# Editing an antibody against a Seohaeicola DUF6455 protein

The target is a DUF6455 domain-containing protein from Seohaeicola, possibly just one domain of it: MGLFRKIAESNDLVTGMTSRLGIDMAERMMRNPERETSLVRSMAMACMGCNGHLSCALLQADSDHLDAAPDFCRNRETLAALQAA

The starting binder is an antibody Fv: VH: DVQLQESGPSLVKPSQTLSLTCSVTGDSVTRNYWSWIRKFPGNRLEYMGYVTPSGYTYYNPSLKSRISITRDTSKNQYYLDLNSVTTEDTATYYCANVRGDYWGQGTLVTVSA VL: DIVLTQSPATLSVTPGNSVSLSCRASQSVYSALHWYQQKSHESPRLLIKAASTLMSGIPSRFSGSGSGTDFTLSINSVETEDFGMYFCQQFLTDPITFGGGTKLEIK

Computed backbone of the complex, before any changes:
Amino acid sequence: MGLFRKIAESNDLVTGMTSRLGIDMAERMMRNPERETSLVRSMAMACMGCNGHLSCALLQADSDHLDAAPDFCRNRETLAALQAA
Amino acid sequence: DVQLQESGPSLVKPSQTLSLTCSVTGDSVTRNYWSWIRKFPGNRLEYMGYVTPSGYTYYNPSLKSRISITRDTSKNQYYLDLNSVTTEDTATYYCANVRGDYWGQGTLVTVSA
Amino acid sequence: DIVLTQSPATLSVTPGNSVSLSCRASQSVYSALHWYQQKSHESPRLLIKAASTLMSGIPSRFSGSGSGTDFTLSINSVETEDFGMYFCQQFLTDPITFGGGTKLEIK
């Protein structure tokens, strides 16, 4: 498995998770693109080190809505903060 | 209502390729994660591999690249090919979605000379 | 690979009594663990998804608990229809792996 594929998968999982958590990343990006781009990159990097990609992909395939990020997610606290904002 | 049914030979000779079909009704073969699982004599289960909605396949390294999983969207079927079988590949083969809530009834395949 | 160790291998119980089946993972799988039942001549049936969520149509006498490495399937007041094999399965990471199973049999 190539590094490029793992980066792309991590970006897809982050995007899919924010959507399911009700986080409007497009609106956030409009308001502060520099901060939000850095945040998304940070979340994707954390996801690259995660061993739960399979479980995350399966959870996202099961539902288009989630109340909270799963317990294995390294971005759990960051995503919770974004939901409260 | 999703239903899965395995079909294929019940007897295969050593060194041949074992080929099985899973027929899916009530869902699209392109909408879910679809898998093959086998149960050996003695009740040991092995997860063989799966295909994702985008067509990516994952294969258990234990099968040493002998495995191939493919799909046919026009027939709404997916397939297992297991090359170079030995008597140790004798098992009951199941198709199932990866989430595990839909299973076929299973088909016993015996590998014998 | 994540190894799942189920104990006991065989559990003999009189109908009406309660039992607990153990599954231990070689490393944390968080809550990414399923429990299956397989009766003679049947396909596996998903009982509990994600450690503790009871599947629709499964009797409430079944429950799952645990996270990380130690998981328990509990059956309150075992009925004769409950006898058979029980397997745990992790889905945290590839390869997906199963436990070796616990046979629940009549005492």
């Amino acid at each position: 498995m190539g590094l490029f594929r793992k980066i792309a998968e991590s970006n897809d999982l982050v995007t899919g998770m924010t959507s399911r958590l009700g986080i409007d990343m497009a609106e956030r990006m409009m308001r502060n693109p520099e901060r939000e781009t850095s945040l998304v990159r940070s979340m994707a990097m954390a996801c690259m080190g995660c061993n739960g990609h399979l479980s995350c992909a399966l959870l996202q395939a099961d539902s288009d809505h989630l109340d909270a990020a799963p317990d294995f997610c390294r971005n759990r606290e960051t995503l919770a903060a974004l939901q409260a904002a | 209502d999703v239903q899965l049914q395995e079909s294929g030979p019940s007897l295969v000779k050593p060194s041949q390729t074992l080929s099985l079909t899973c027929s899916v009704t009530g869902d699209s073969v392109t909408r879910n994660y679809w898998s093959w699982i086998r149960k050996f004599p003695g009740n040991r289960l092995e997860y063989m591999g799966y295909v994702t909605p985008s067509g990516y396949t994952y294969y258990n390294p234990s099968l040493k690249s002998r495995i191939s999983i493919t799909r046919d969207t026009s027939k709404n079927q997916y397939y297992l090919d297991l090359n170079s079988v030995t008597t140790e590949d004798t098992a009951t083969y199941y198709c199932a979605n990866v989430r595990g809530d839909y299973w076929g009834q299973g088909t016993l395949v015996t590998v014998s000379a | 690979d994540i190894v799942l160790t189920q104990s006991p291998a065989t559990l003999s119980v009189t109908p009406g009594n309660s039992v607990s089946l153990s599954c231990r993972a070689s490393q944390s799988v968080y809550s990414a663990l399923h429990w299956y039942q397989q009766k003679s001549h049947e396909s596996p049936r998903l009982l509990i998804k994600a450690a503790s969520t009871l599947m629709s149509g499964i009797p409430s006498r079944f429950s799952g608990s645990g996270s990380g490495t130690d998981f328990t399937l509990s059956i309150n007041s075992v009925e004769t229809e409950d006898f058979g094999m029980y397997f745990c399965q992790q889905f945290l990471t590839d390869p997906i792996t199963f436990g070796g199973g616990t046979k629940l049999e009549i005492k």

The site combines helical residues R5, H53, L54, S55, A57, L58, A61 and D62 with loop residues N51, G52, D71 and F72. Target residues have no prefix, while H: and L: mark the antibody's heavy and light chains, each numbered sequentially.

Every structure and binding change here is a computational prediction, not a measurement. Each design is compared with the reference, the best design so far.

## CDR-L1 and the charged contacts

Q: What does H:Y56L+H:R99K+L:Y30P do? H:Y56 in CDR-H2 lies against R5, H:R99 in CDR-H3 forms a salt bridge with D62, and L:Y30 in CDR-L1 rests on D71 and F72.

A: It ranks lower, and the model cannot place it reliably. Lysine keeps the charge, but losing two aromatic rings may cost too much packing.

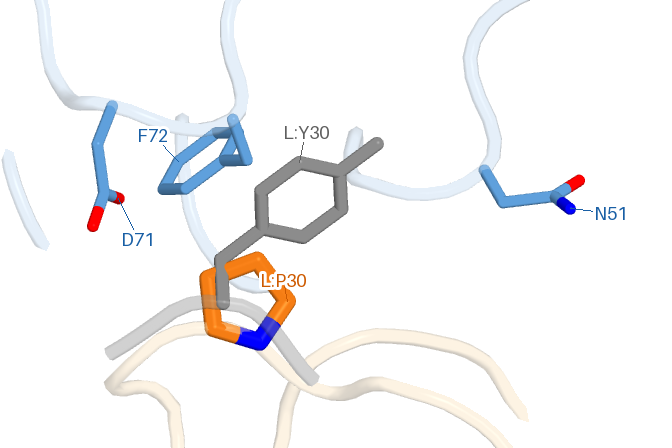
L:Y30P near N51, D71 and F72, with the old side chain gray, the new one orange and target residues blue. In every panel, a dashed line is a polar contact in that particular model; the text follows the consensus of the predictions, so the two can differ.

Q: How does L:Y30W+L:D94F fare? L:Y30 covers D71 and F72, while L:D94 in CDR-L3 only grazes L54.

A: It is predicted to be strongly deleterious, and its binding geometry is uncertain. Both replacements are bulkier, and either might crowd the interface.

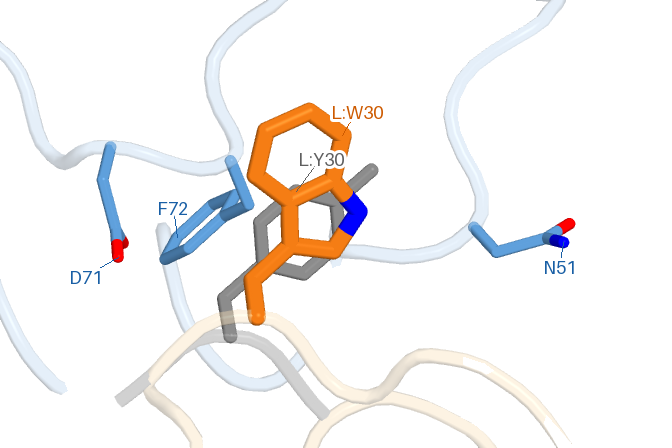
L:Y30W beside N51, D71 and F72.

Q: What about H:Y58D+L:D94A? H:Y58 in CDR-H2 has no stable contact with the target, and L:D94 skims L54.

A: The modelled interface improves, making this the reference. H:D58 forms a salt bridge with R5, while L:A94 still skims L54 and L:S31 loses a backbone hydrogen bond to D71. The new charge pair is a plausible cause, though removing an acid beside hydrophobic L54 could also help.

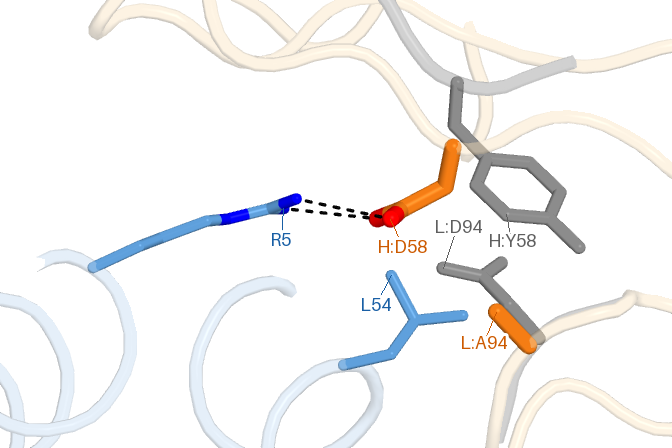
H:Y58D and L:D94A with R5 and L54.

## The heavy-chain loops and neighboring CDR-L3

Q: What follows from H:T52Y+H:R99H? H:T52 in CDR-H2 brushes R5, and H:R99 pairs with D62.

A: This design ranks lower. H:Y52 only brushes R5 and E9. H:H99 contacts L58 and D62 and hydrogen-bonds to the L58 backbone, but the salt bridge goes, as does L:F91's packing against L58. Those losses may outweigh the gains here.

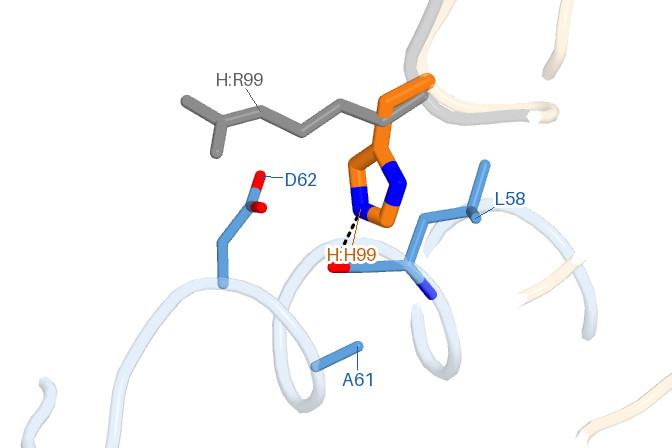
H:R99H among L58, A61 and D62.

Q: And H:T52Y+H:Y56N? H:T52 is at the edge of R5, while H:Y56 lies against it.

A: The pair is predicted to be deleterious. H:Y52 gains a hydrogen bond to R5, but H:N56 hardly reaches it. An aromatic face suits arginine's flat charged group, and one hydrogen bond may not replace that packing.

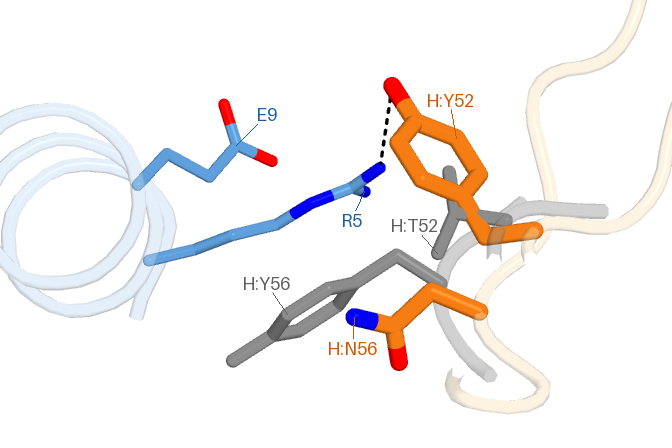
H:T52Y and H:Y56N near R5 and E9.

Q: Where does H:Y33M+H:Y50I+L:L92N land? H:Y33 in CDR-H1 meets L58, H:Y50 in CDR-H2 meets L54, and L:L92 in CDR-L3 sits against G52 and F72.

A: It ranks far lower, with no dependable placement. Removing two rings and making a leucine polar probably disrupts the hydrophobic fit.

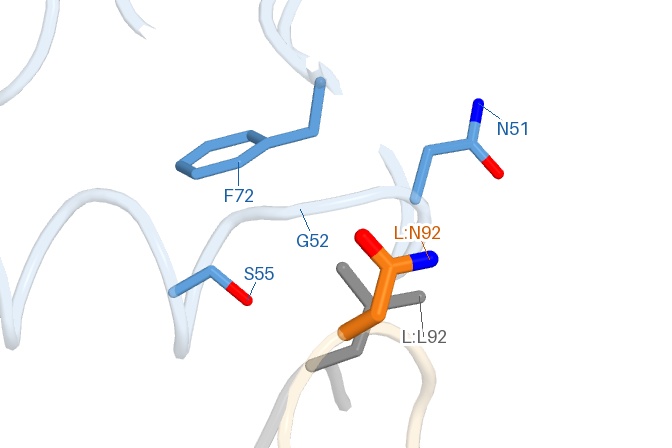
L:L92N with N51, G52, S55 and F72.

Q: What happens with H:D58S+H:V98P? H:D58 pairs with R5, and H:V98 in CDR-H3 nestles against L58.

A: The modelled interface deteriorates. H:S58 makes no lasting contact, H:P98 scarcely meets L58, and L:L92 loses its packing with G52. Both the lost charge pair and the looser fit could contribute.

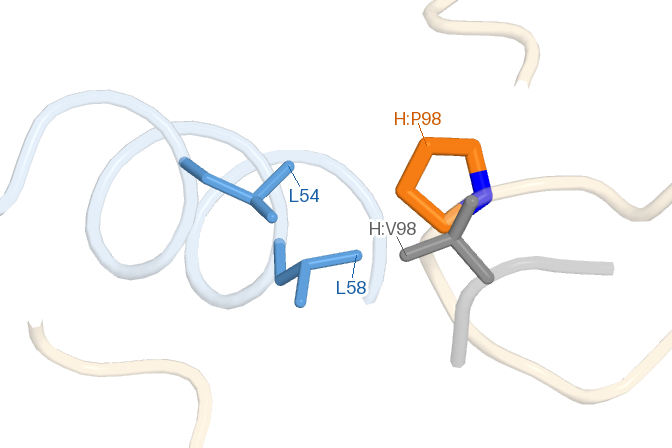
H:V98P beside L54 and L58.

Q: How about H:R99G+L:A94M? H:R99 holds the salt bridge to D62, and L:A94 lightly touches L54.

A: It is predicted to be damaging. H:G99 only grazes L58, and L:M94 finds no steady partner. L:S31 regains its backbone bond to D71, but L:L92 loses G52 and L:T93 loses its hydrogen bond to the N51 backbone. With no side chain, glycine leaves D62 unattended, a likely cost.

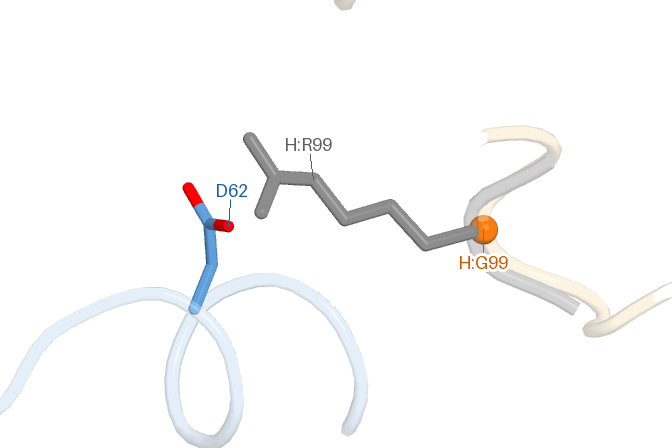
H:R99G near D62.

Q: What comes of H:Y33F+H:R99H+L:T93S? H:Y33 rests on L58, H:R99 pairs with D62, and L:T93 in CDR-L3 hydrogen-bonds to the N51 backbone.

A: The combination is predicted to be beneficial and becomes the reference. H:F33 covers both A57 and L58. H:H99 lies against L58 and hydrogen-bonds to its backbone and to D62. L:S93 only brushes N51 and L54, while L:F91 gains a backbone-to-backbone bond with S55.

Phenylalanine plausibly suits this nonpolar patch, and histidine combines packing with polar bonds. Yet H:R99H ranked lower alongside H:T52Y, so context seems to matter and no single edit earns the credit.

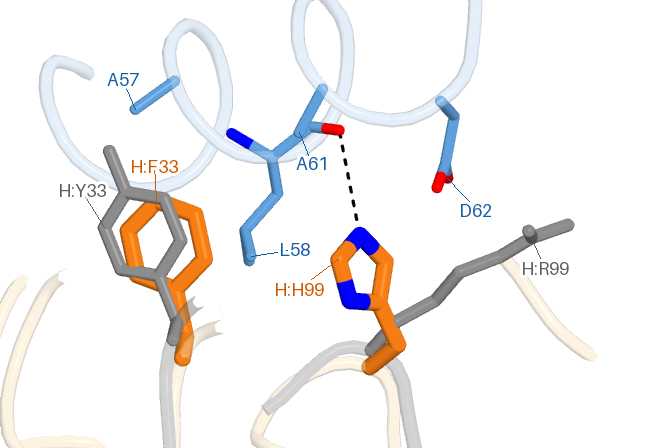
H:Y33F and H:R99H with A57, L58, A61 and D62.

## The light-chain loops and the helix contacts

Q: What is the effect of L:Y30K+L:S93T? L:Y30 lies over D71 and F72, and L:S93 skims N51 and L54.

A: The design ranks much lower and has no reliable docked position. Lysine could in principle pair with D71, but it offers F72 no ring. Earlier references carried L:T93, so losing the tyrosine is the likelier cause.

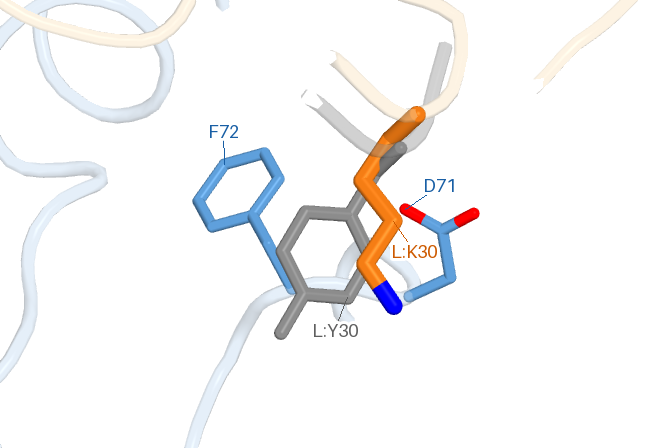
L:Y30K beside D71 and F72.

Q: What does H:Y56S+H:H99R+L:S93T change? H:Y56 lies against R5, H:H99 bonds to L58 and D62, and L:S93 grazes N51 and L54.

A: The modelled interface deteriorates. H:R99 restores the D62 salt bridge, and hydrogen bonds form from H:S56 to R5, L:T93 to the N51 backbone and L:S31 to D71. However, H:D58 loses its salt bridge with R5. The new bonds may not repay that loss plus the missing packing at R5 and L58.

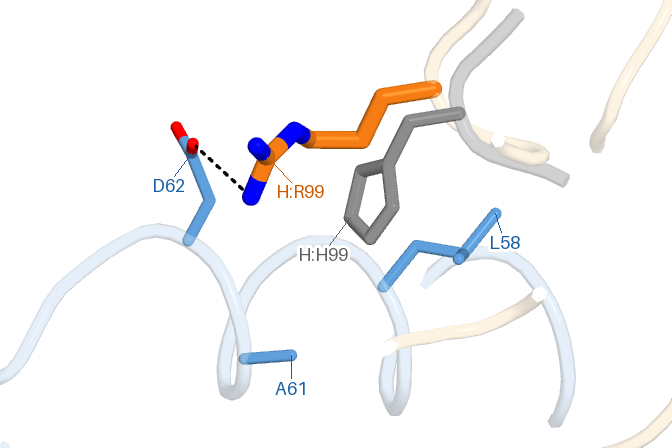
H:H99R with L58, A61 and D62.

Q: What about L:A32S alone? This CDR-L1 alanine makes only slight contact with S55.

A: It is predicted to be advantageous and becomes the reference. L:S32 hydrogen-bonds to S55, L:S31 bonds to D71, and H:H99 adds packing against D62. The gain belongs to this edit, probably because a small hydroxyl reaches a polar partner without crowding it.

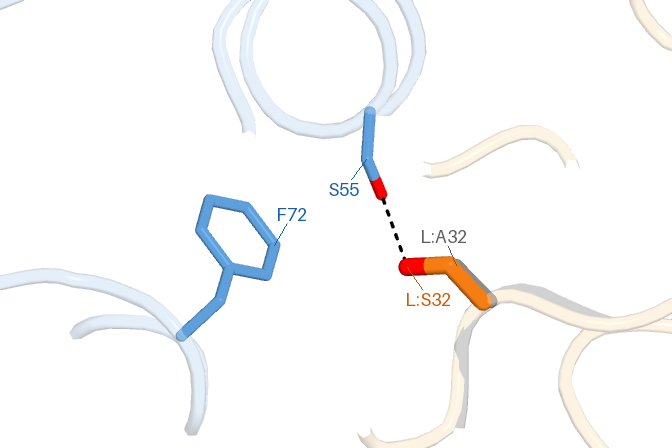
L:A32S near S55 and F72.

Q: How does H:Y50G+L:S93A do? H:Y50 rests against L54, and L:S93 lightly touches N51 and L54.

A: It is predicted to be severely damaging, and the model finds no trustworthy arrangement. Removing the ring beside L54 seems more disruptive than trimming a serine, though the two are not separated.

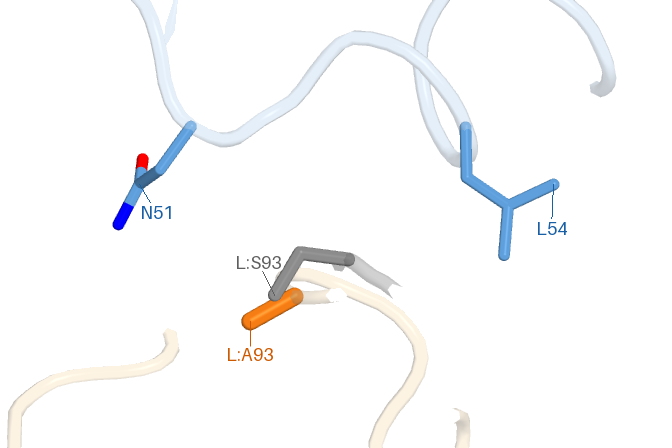
L:S93A near N51 and L54, with the variant overlaid on the earlier design's pose.

Q: And L:L92A+L:S93R? L:L92 fits against N51, G52 and F72 and shares a backbone bond with S55, while L:S93 skims N51 and L54.

A: The modelled interface deteriorates sharply. L:R93 contacts and hydrogen-bonds to N51, and L:F91 gains a backbone bond to S55. But L:A92 only grazes N51, G52, L54 and S55, and the H:D58 salt bridge to R5 disappears. Alanine is probably too short to fill the leucine's space.

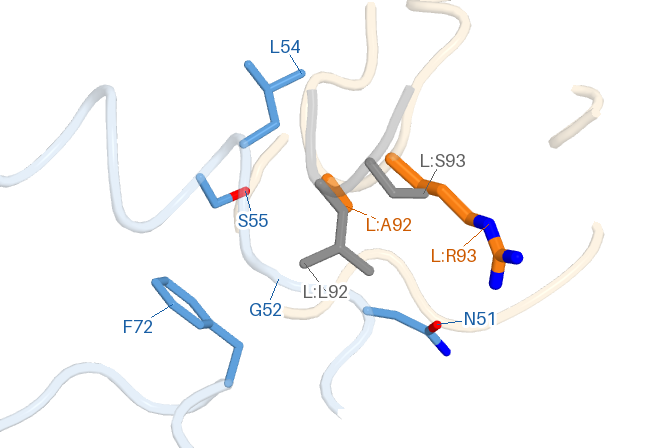
L:L92A and L:S93R with N51, G52, L54, S55 and F72.

Q: What results from L:S31P+L:S93L+L:A94R? L:S31 in CDR-L1 hydrogen-bonds to D71, L:S93 brushes N51 and L54, and L:A94 brushes L54.

A: It ranks far lower, and its placement is unresolved. Proline cannot donate a hydrogen bond to D71, and the larger CDR-L3 residues may not fit, but no contacts confirm either explanation.

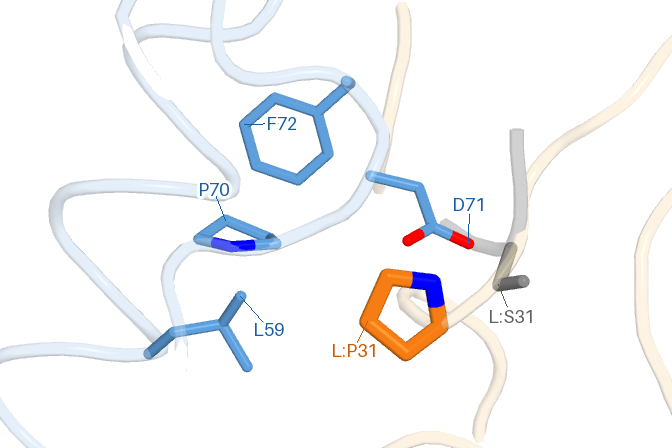
L:S31P near L59, P70, D71 and F72.

## The whole interface

The best design carries H:Y33F+H:Y58D+H:R99H+L:A32S+L:T93S+L:D94A. It ranks far higher than the start, and its interface is predicted with confidence.

Its sequence is: VH: DVQLQESGPSLVKPSQTLSLTCSVTGDSVTRNFWSWIRKFPGNRLEYMGYVTPSGYTDYNPSLKSRISITRDTSKNQYYLDLNSVTTEDTATYYCANVHGDYWGQGTLVTVSA VL: DIVLTQSPATLSVTPGNSVSLSCRASQSVYSSLHWYQQKSHESPRLLIKAASTLMSGIPSRFSGSGSGTDFTLSINSVETEDFGMYFCQQFLSAPITFGGGTKLEIK

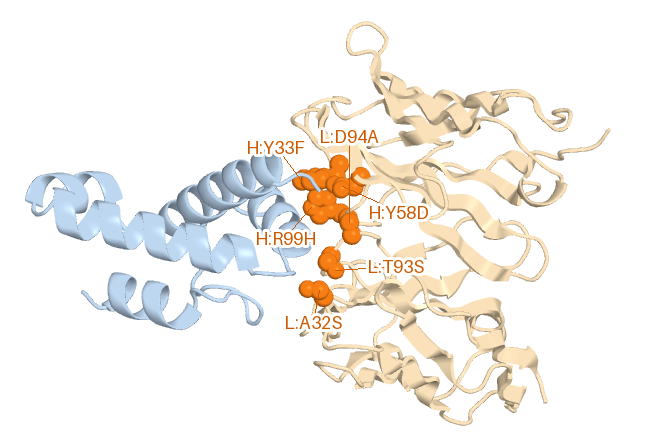
The final complex, with the target pale blue, the binder pale orange and side chains that differ from the start as orange spheres.

The predictions favor hydrophobic cover for the target's helix: H:F33 at A57 and L58, H:V98 and L:F91 at L58, and H:Y50 and L:I96 at L54. Around F72, they favor the tyrosine at L:30 and a full-sized leucine at L:92.

The polar residues appear to want matched partners. R5 takes an aromatic at H:56 and an acid at H:58, while S55 and D71 take small hydroxyls at L:32 and L:31. In the best design, histidine at H:99 serves both L58 and D62.

The predictions argue against replacing the rings at H:50, H:56 or L:30, shortening L:L92 or making it polar, adding proline at contact positions, and putting bulky residues at L:93 or L:94. These cautions come from combined edits, so each position's share remains an inference.